The target is an acyl-CoA thioesterase from Actinomycetota.

Target sequence: MDGYRLVRAQEVEFRDLDGLGHVNNAVYLNYLENAKVEYFREVVGAGSLETLGIVADVKIAFRSPAFFGEILAIGIRVGEVGTKSLRFDFEVRGPDERLIAEGSSVHVAFDYETREPVAVPGEWRRRIEAYEAESLATT

Starting minibinder: SGRRLTREERRRFRRFYRDVRRLVEDGRSLGDLPRELQDFFRDFLRQLSNRQSQQVQLVFGRLIRGEVTAEEFVDRVDDIAAQ

This is the structural model for those sequences.
Amino acid sequence: MDGYRLVRAQEVEFRDLDGLGHVNNAVYLNYLENAKVEYFREVVGAGSLETLGIVADVKIAFRSPAFFGEILAIGIRVGEVGTKSLRFDFEVRGPDERLIAEGSSVHVAFDYETREPVAVPGEWRRRIEAYEAESLATT
Amino acid sequence: SGRRLTREERRRFRRFYRDVRRLVEDGRSLGDLPRELQDFFRDFLRQLSNRQSQQVQLVFGRLIRGEVTAEEFVDRVDDIAAQ
């Protein structure tokens, strides 16, 4: 999957289907949440969903449906690190490389005890930037 | 895979059809399908080529929408498996 160093496999389950036999559009948000958590565990060593902060924006373009029994490839990366925010970019593809969905998601770093936005930790920024730079260097 | 369904597989696909139709008609989640039938269908699809699996997935969509009878569904799955 071009441009994505981290790719998560996601199997479509019966509970994911809508009344037309396709993956329910809202279910993709759950798939992406799992991929974001995995990204943070692998890249910054902090796999808590709380550490991802609050979702401020999600953009998803649905290009084709997914079906029961398919194993989807979910590519996820950080495309931008702001002062208090991160932008994840993503693609979802079928086993035949069919483009199923693509888009981005913006997260605001947040301290749940103080209930305030916080700066993205410098160590996270350094690790994310190094991780994404390695992808470019090896291409 | 190039083989016909066994008599047992045809029986299980008929049960699969009935249980899926009941869930759809009752407005219930397909996740409520008995686990053994979920596993049966998953394992069956994994025996097929990608093309065969896509064809079965399409006829399963027709089942969900009420567009095929039980015998039509089972016969179509049988034909796809034999390709």
């Amino acid at each position: 999957m071009d441009g994505y160093r981290l790719v998560r496999a996601q199997e479509v389950e019966f509970r994911d289907l809508d009344g037309l036999g396709h993956v329910n559009n809202a279910v993709y948000l759950n798939y992406l949440e799992n991929a974001k958590v995995e990204y943070f565990r692998e890249v910054v060593g902090a796999g808590s969903l709380e550490t991802l902060g609050i979702v401020a924006d999600v953009k998803i373009a649905f290009r084709s449906p997914a079906f029961f029994g398919e194993i989807l490839a979910i590519g996820i990366r950080v495309g931008e690190v702001g002062t208090k925010s991160l932008r994840f970019d993503f693609e979802v593809r079928g086993p035949d490389e069919r483009l199923i969905a693509e888009g981005s998601s913006v997260h605001v770093a947040f301290d749940y005890e103080t209930r305030e936005p916080v700066a993205v930790p410098g160590e996270w920024r350094r690790r994310i930037e190094a991780y994404e730079a390695e992808s470019l260097a090896t291409t | 895979s190039g083989r016909r369904l066994t008599r047992e597989e045809r029986r299980r696909f008929r049960r699969f059809y009935r249980d899926v139709r009941r869930l759809v008609e009752d407005g219930r989640s397909l996740g409520d399908l008995p686990r053994e039938l979920q596993d049966f269908f998953r394992d069956f699809l994994r025996q097929l080529s990608n093309r065969q699996s896509q064809q079965v997935q399409l006829v399963f969509g027709r089942l969900i929408r009420g567009e095929v009878t039980a015998e039509e569904f089972v016969d179509r799955v049988d034909d796809i498996a034999a390709q």

All structures and binding outcomes here are computed predictions, and none has been measured in an assay.

The first step changes the binder's Phe41 to Leu in helix 2, and Gln57 to Asn and Phe60 to Leu in helix 3. Both phenylalanines touch target Phe14, and Phe41 also meets target Phe68. Gln57 lies against target Phe67 and hydrogen-bonds to the Phe68 backbone. The complex is predicted to be about as tight as the starting one, which remains the baseline. Asn57 keeps glutamine's contacts and Leu41 still reaches Phe68. Both leucines retreat from Phe14, but binder Val20 now meets it, perhaps compensating.

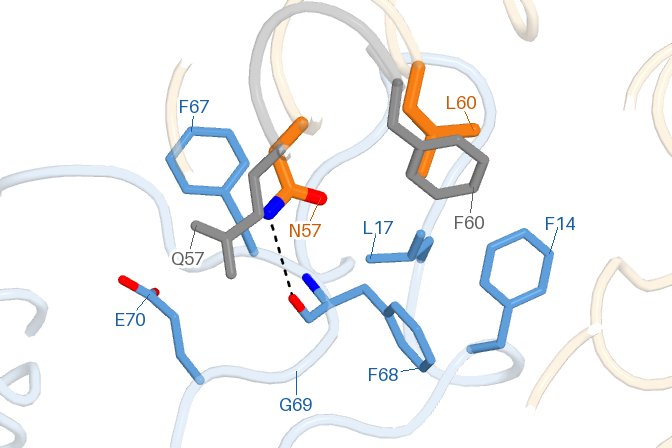
Gln57 to Asn and Phe60 to Leu near target Phe14, Leu17, Phe67 and Phe68, with old side chains gray, new ones orange and target residues blue. In every panel, a dashed line is a polar contact in that particular model; a bond that most other predictions lack is treated as absent in the text.

The next step changes Leu30, a loop residue resting on target Phe14 and Leu17, to Arg, and the hydrogen-bonding Gln57 to Ile. Predicted affinity drops sharply, and the model cannot place the binder reliably. Arginine brings charge to a greasy patch and isoleucine has no side-chain amide to offer the target backbone, so either could be responsible.

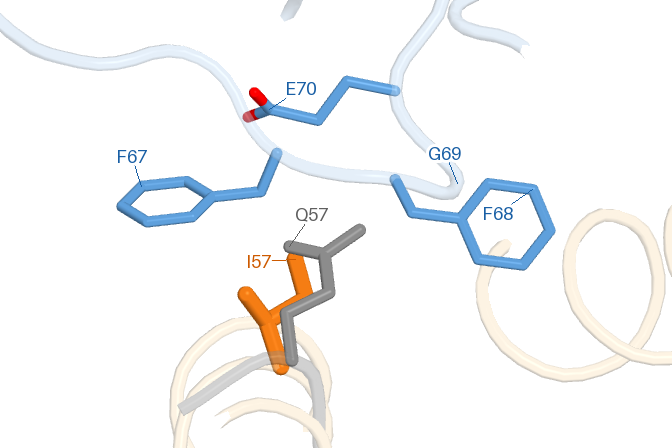
Gln57 to Ile beside target Phe67 and Phe68.

Changing Leu30 to Ala, Leu45 to Ile and Gln57 to Val revisits those sites and adds a helix 2 contact with target Phe68. The trio may render the binder far less potent at binding. No dependable arrangement emerges. Alanine has little reach, while isoleucine and valine branch near the backbone and suit helices less well.

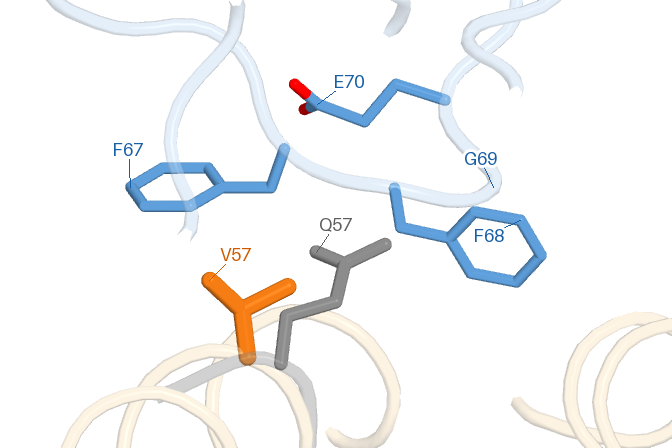
Gln57 to Val near target Phe67 and Phe68, overlaid on the baseline's pose.

Leu33 to Ile, Phe41 to Trp and Leu45 to Lys alter the binder's cover over two target rings: loop residue Leu33 touches Phe14, Leu45 touches Phe68, and Phe41 spans both. Under these changes, computed affinity goes far down, leaving the placement uncertain. Tryptophan may crowd the rings, and lysine puts a charge where leucine made a nonpolar contact.

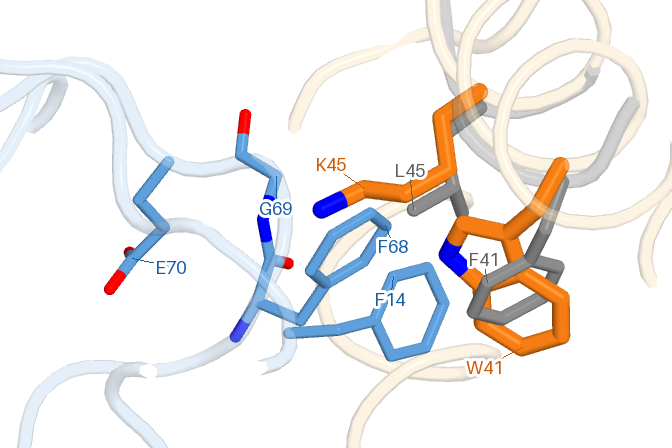
Phe41 to Trp and Leu45 to Lys near target Phe14 and Phe68, overlaid on the baseline's pose.

Leu30 to Phe comes next, with Arg42 to Met. From helix 2, Arg42 forms salt bridges with target Glu11 and Glu13 and leans on Phe68. The complex is predicted to form much less readily, and its geometry is unresolved. Methionine cannot pair with the glutamates, and a rigid ring may fit poorly in Leu30's place.

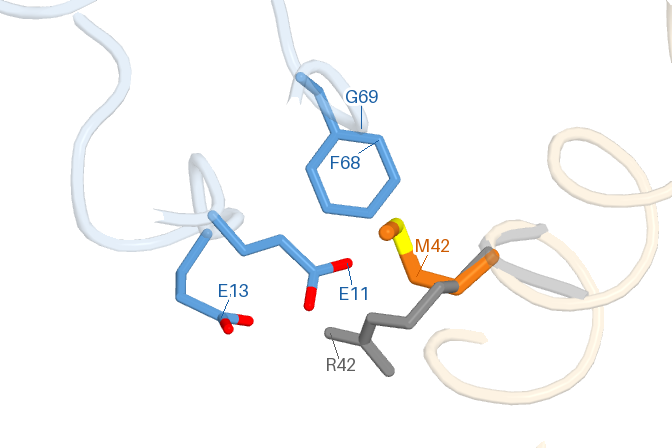
Arg42 to Met near target Glu11, Glu13 and Phe68, overlaid on the baseline's pose.

Two changes in helix 3 follow, Gln54 to Asn and Arg65 to Gln. Gln54 grazes target Asp96, while Arg65 rests on target Leu20 and hydrogen-bonds to its backbone. The complex is likely no different in predicted strength, so the baseline stands. Asn54 has no lasting contact. Gln65 still touches Leu20 and bonds to the target's Gly19 backbone instead, suggesting that arginine's charge is dispensable here.

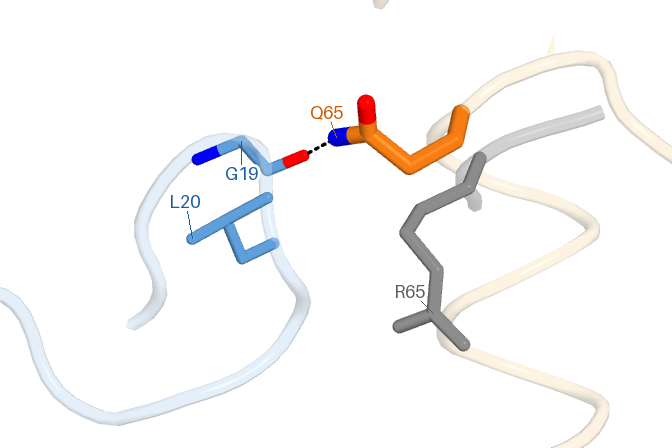
Arg65 to Gln beside target Gly19 and Leu20.

The following step changes Leu33 to Arg, Arg42 to His and Leu58 to Tyr. Leu33 covers target Phe14, Arg42 pairs with the target glutamates, and Leu58 in helix 3 has no regular partner. Predicted affinity falls steeply, without a trustworthy pose. Histidine is short and mostly neutral, probably a poor substitute in the salt bridges, though the other changes may share the blame.

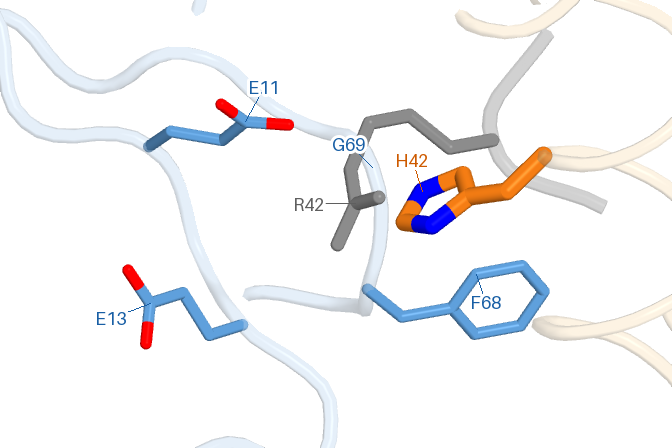
Arg42 to His near target Glu11, Glu13 and Phe68.

Gly31 to Tyr alters a loop position that skims target Phe14 and Arg15, while Gln57 to Leu replaces the amide bonded to the Phe68 backbone. The pair may make the binder much less potent, and the model finds no convincing fit. Tyrosine could crowd or stiffen the loop. Leucine suits helices, so the missing hydrogen bond is a better common explanation at 57 than branching.

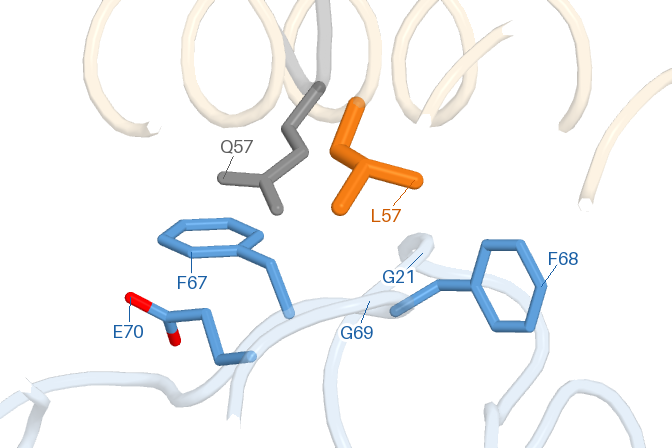
Gln57 to Leu near target Gly21, Phe67 and Phe68.

Next come Gln38 to Lys and Arg46 to His in helix 2, and Gly61 to Ile in helix 3. Gln38 lies on target Phe14, Arg46 forms a salt bridge with target Glu11, and Gly61 has no consistent contact. Predicted affinity holds steady, and the changes are set aside. Lys38 stays on Phe14, but His46 only brushes Glu11. Ile61 reaches target Phe67 and binder Arg65 gains a hydrogen bond to target His22, possibly offsetting the lost bridge.

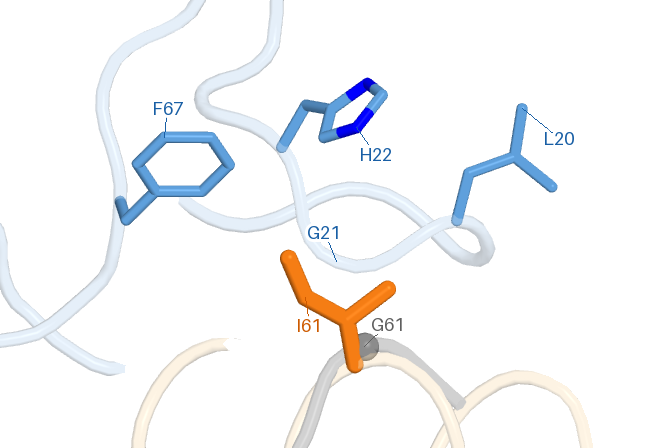
Gly61 to Ile near target Leu20, Gly21, His22 and Phe67.

Leu30 to Ala returns, now with Arg65 to Glu, altering contacts with target Phe14 and Leu17 and with target Leu20, respectively. The modelled complex forms far less readily and has no well-defined pose. Alanine probably leaves the hydrophobic patch poorly covered. Glutamate, unlike arginine or glutamine, cannot donate a side-chain hydrogen bond, but its own effect is unknown.

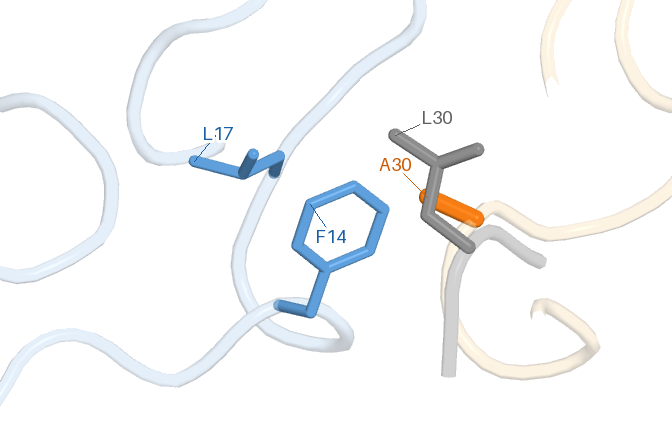
Leu30 to Ala beside target Phe14 and Leu17.

Phe16 to Tyr in helix 1, Gly31 to Lys and Phe41 to Ala all change residues on or beside target Phe14. The complex is predicted to be much looser than the baseline's, with the binder's position in doubt. Alanine removes bulk that leucine largely retained at 41. A buried hydroxyl at 16 or a less flexible loop could also cost something.

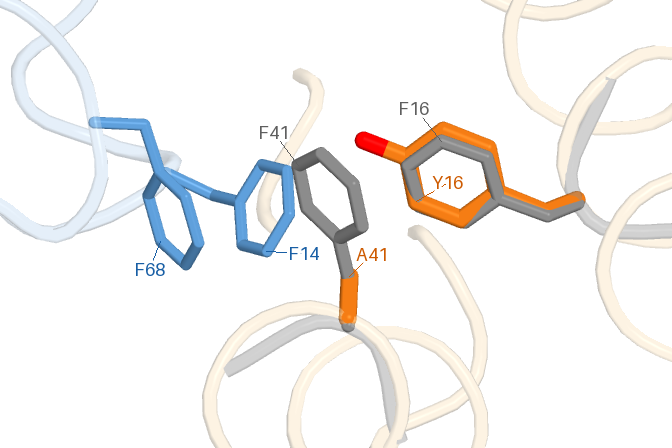
Phe41 to Ala and Phe16 to Tyr near target Phe14 and Phe68, overlaid on the baseline's pose.

Helix 3 then takes Gln55 to Glu, Gln57 to Asn and Arg65 to Ser. Gln55 has no stable target contact, whereas Gln57 and Arg65 bond to the target backbone at Phe68 and Leu20. Predicted affinity rises, and this design becomes the baseline. Asn57 keeps the hydrogen bond and the Phe67 contact, and binder Leu58 now joins it on Phe67. Neither Glu55 nor Ser65 engages the target. Closer seating on Phe67 may outweigh the lost Leu20 contact, but no single change can be credited.

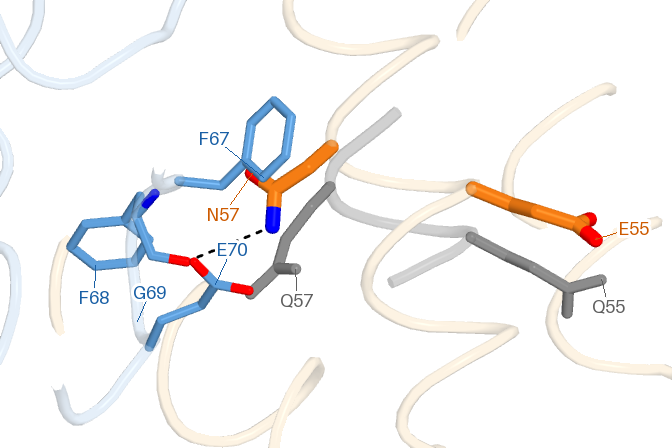
Gln57 to Asn and Gln55 to Glu near target Phe67 and Phe68.

On that baseline, Ser29 to Glu changes a loop residue that brushes target Arg15, and Phe60 to Leu trims a contact with target Phe14. Together they may render the binder more potent, and both are carried forward. Glu29 makes no steady contact, even with Arg15. Leu60 stays on Phe14, which gains binder Val20 and loses binder Phe41. This repacking might help, although Leu60 was also part of the neutral first step.

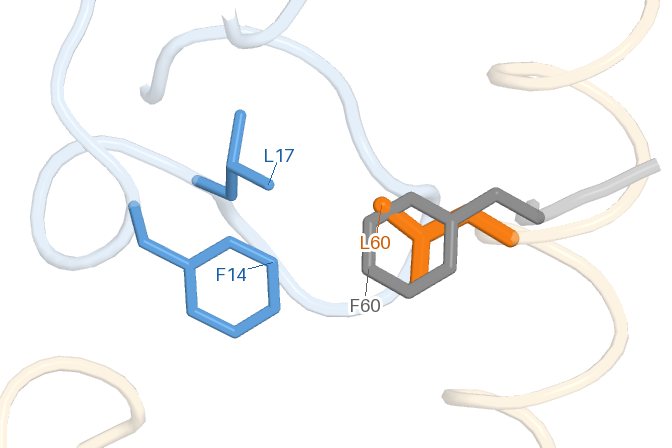
Phe60 to Leu beside target Phe14 and Leu17.

Leu37 to Asp, Phe41 to Leu and Gln54 to Glu follow. Leu37 in helix 2 sits clear of the target, Phe41 now touches only target Phe68, and Gln54 now lies on target Phe67. Computed affinity goes up, and all three enter the baseline. Asp37 stays clear, while Leu41 and Glu54 keep their predecessors' contacts. Binder Asn50 meets target Pro95 as Val20 leaves Phe14. The new edge contact may contribute, but these shifts do not clearly explain the gain.

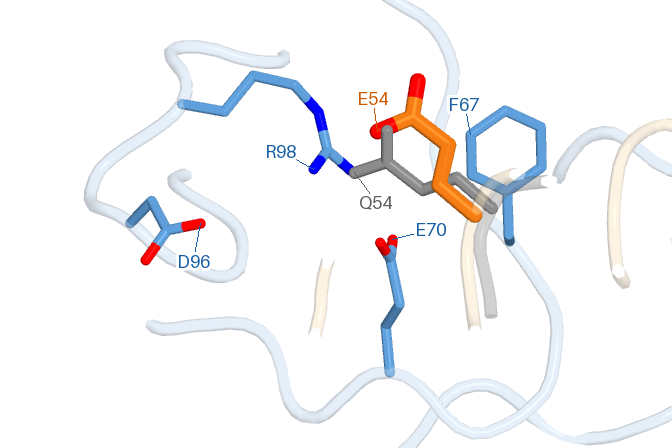
Gln54 to Glu near target Phe67, Glu70, Asp96 and Arg98.

Leu23 to Ile in helix 1 and Arg76 to Glu in helix 4 change residues with no regular target contact. The complex is predicted to form about as readily, so neither is kept. Both new side chains remain off the interface. Binder Asn50 loses target Pro95 at no evident cost, suggesting that this contact is minor.

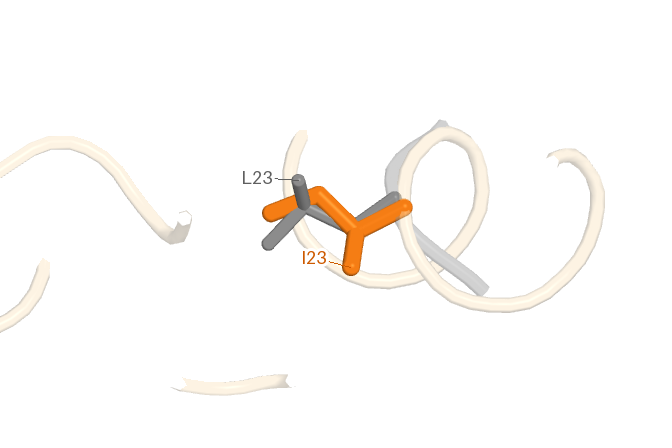
Leu23 to Ile, with no target residue close enough to draw.

Leu23 to Ile and Arg76 to Glu are then joined by Gln52 to Arg, another position off the interface, in helix 3. The predicted complex is about as tight as the baseline's, which stays. None of the three finds a partner, probably explaining why the altered charges matter little.

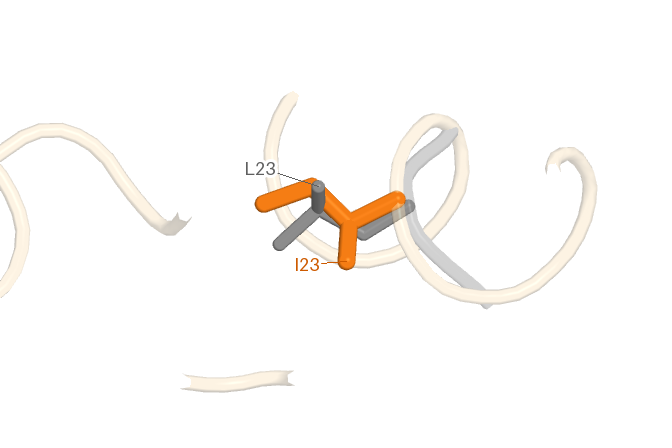
Leu23 to Ile, shown without target residues because none is nearby.

Leu23 to Ile and Gln52 to Arg, both at noncontacting sites, are also tried with Arg76 left in place. Predicted affinity is flat, and the baseline is unchanged. Neither engages the target, and the similar result with and without Glu76 suggests that position has little influence.

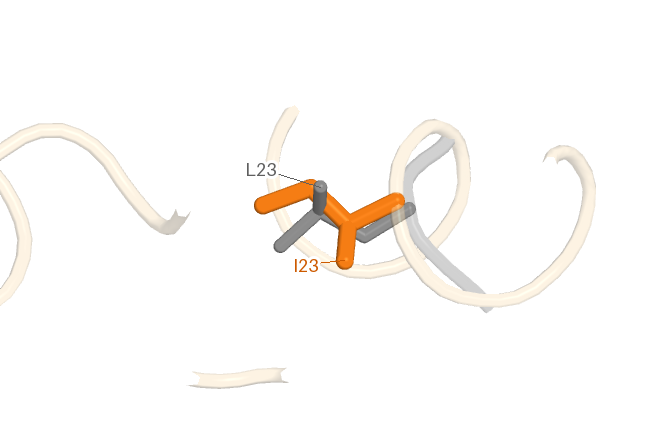
Leu23 to Ile, too far from the target for any of its residues to appear.

The best design carries Glu29, Asp37, Leu41, Glu54, Glu55, Asn57, Leu60 and Ser65. It is predicted to bind far better than the start, with a confidently modelled interface.

Final sequence: SGRRLTREERRRFRRFYRDVRRLVEDGRELGDLPREDQDFLRDFLRQLSNRQSEEVNLVLGRLISGEVTAEEFVDRVDDIAAQ

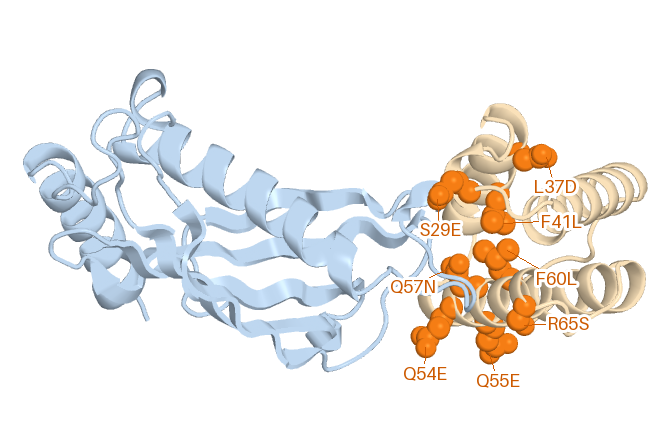
The whole final complex, with the target pale blue, the binder pale orange and side chains that differ from the start as orange spheres.

The predictions favor close, mostly nonpolar cover of the target's Phe14, Phe67 and Phe68. Binder Phe16, Leu30, Leu33, Gln38 and Leu60 surround Phe14. Leu41 and Leu45 cover Phe68, while Glu54, Asn57 and Leu58 lie on Phe67. Leucine suffices at 41 and 60, and every variant replacing it at 30, 33 or 45 fares much worse.

Among polar contacts, the predictions favor an amide at binder position 57 for the target's Phe68 backbone, and arginine at 42 for target Glu11 and Glu13. Binder Arg46 also pairs with Glu11 but looks more replaceable, as does the original Arg65. At the edges, binder Ile64 rests on target Gly19 and binder Asn50 hydrogen-bonds to target Asp96. Each improving step adds an acidic residue, though none is shown to form a salt bridge.

The changes to avoid are nonpolar residues at 57, loss of Arg42, large side chains at Gly31, very large or very small ones at 41, and charges in place of the contacting leucines. All were tried in combination with other changes, so the warnings are firmest where they recur, at binder positions 30 and 57.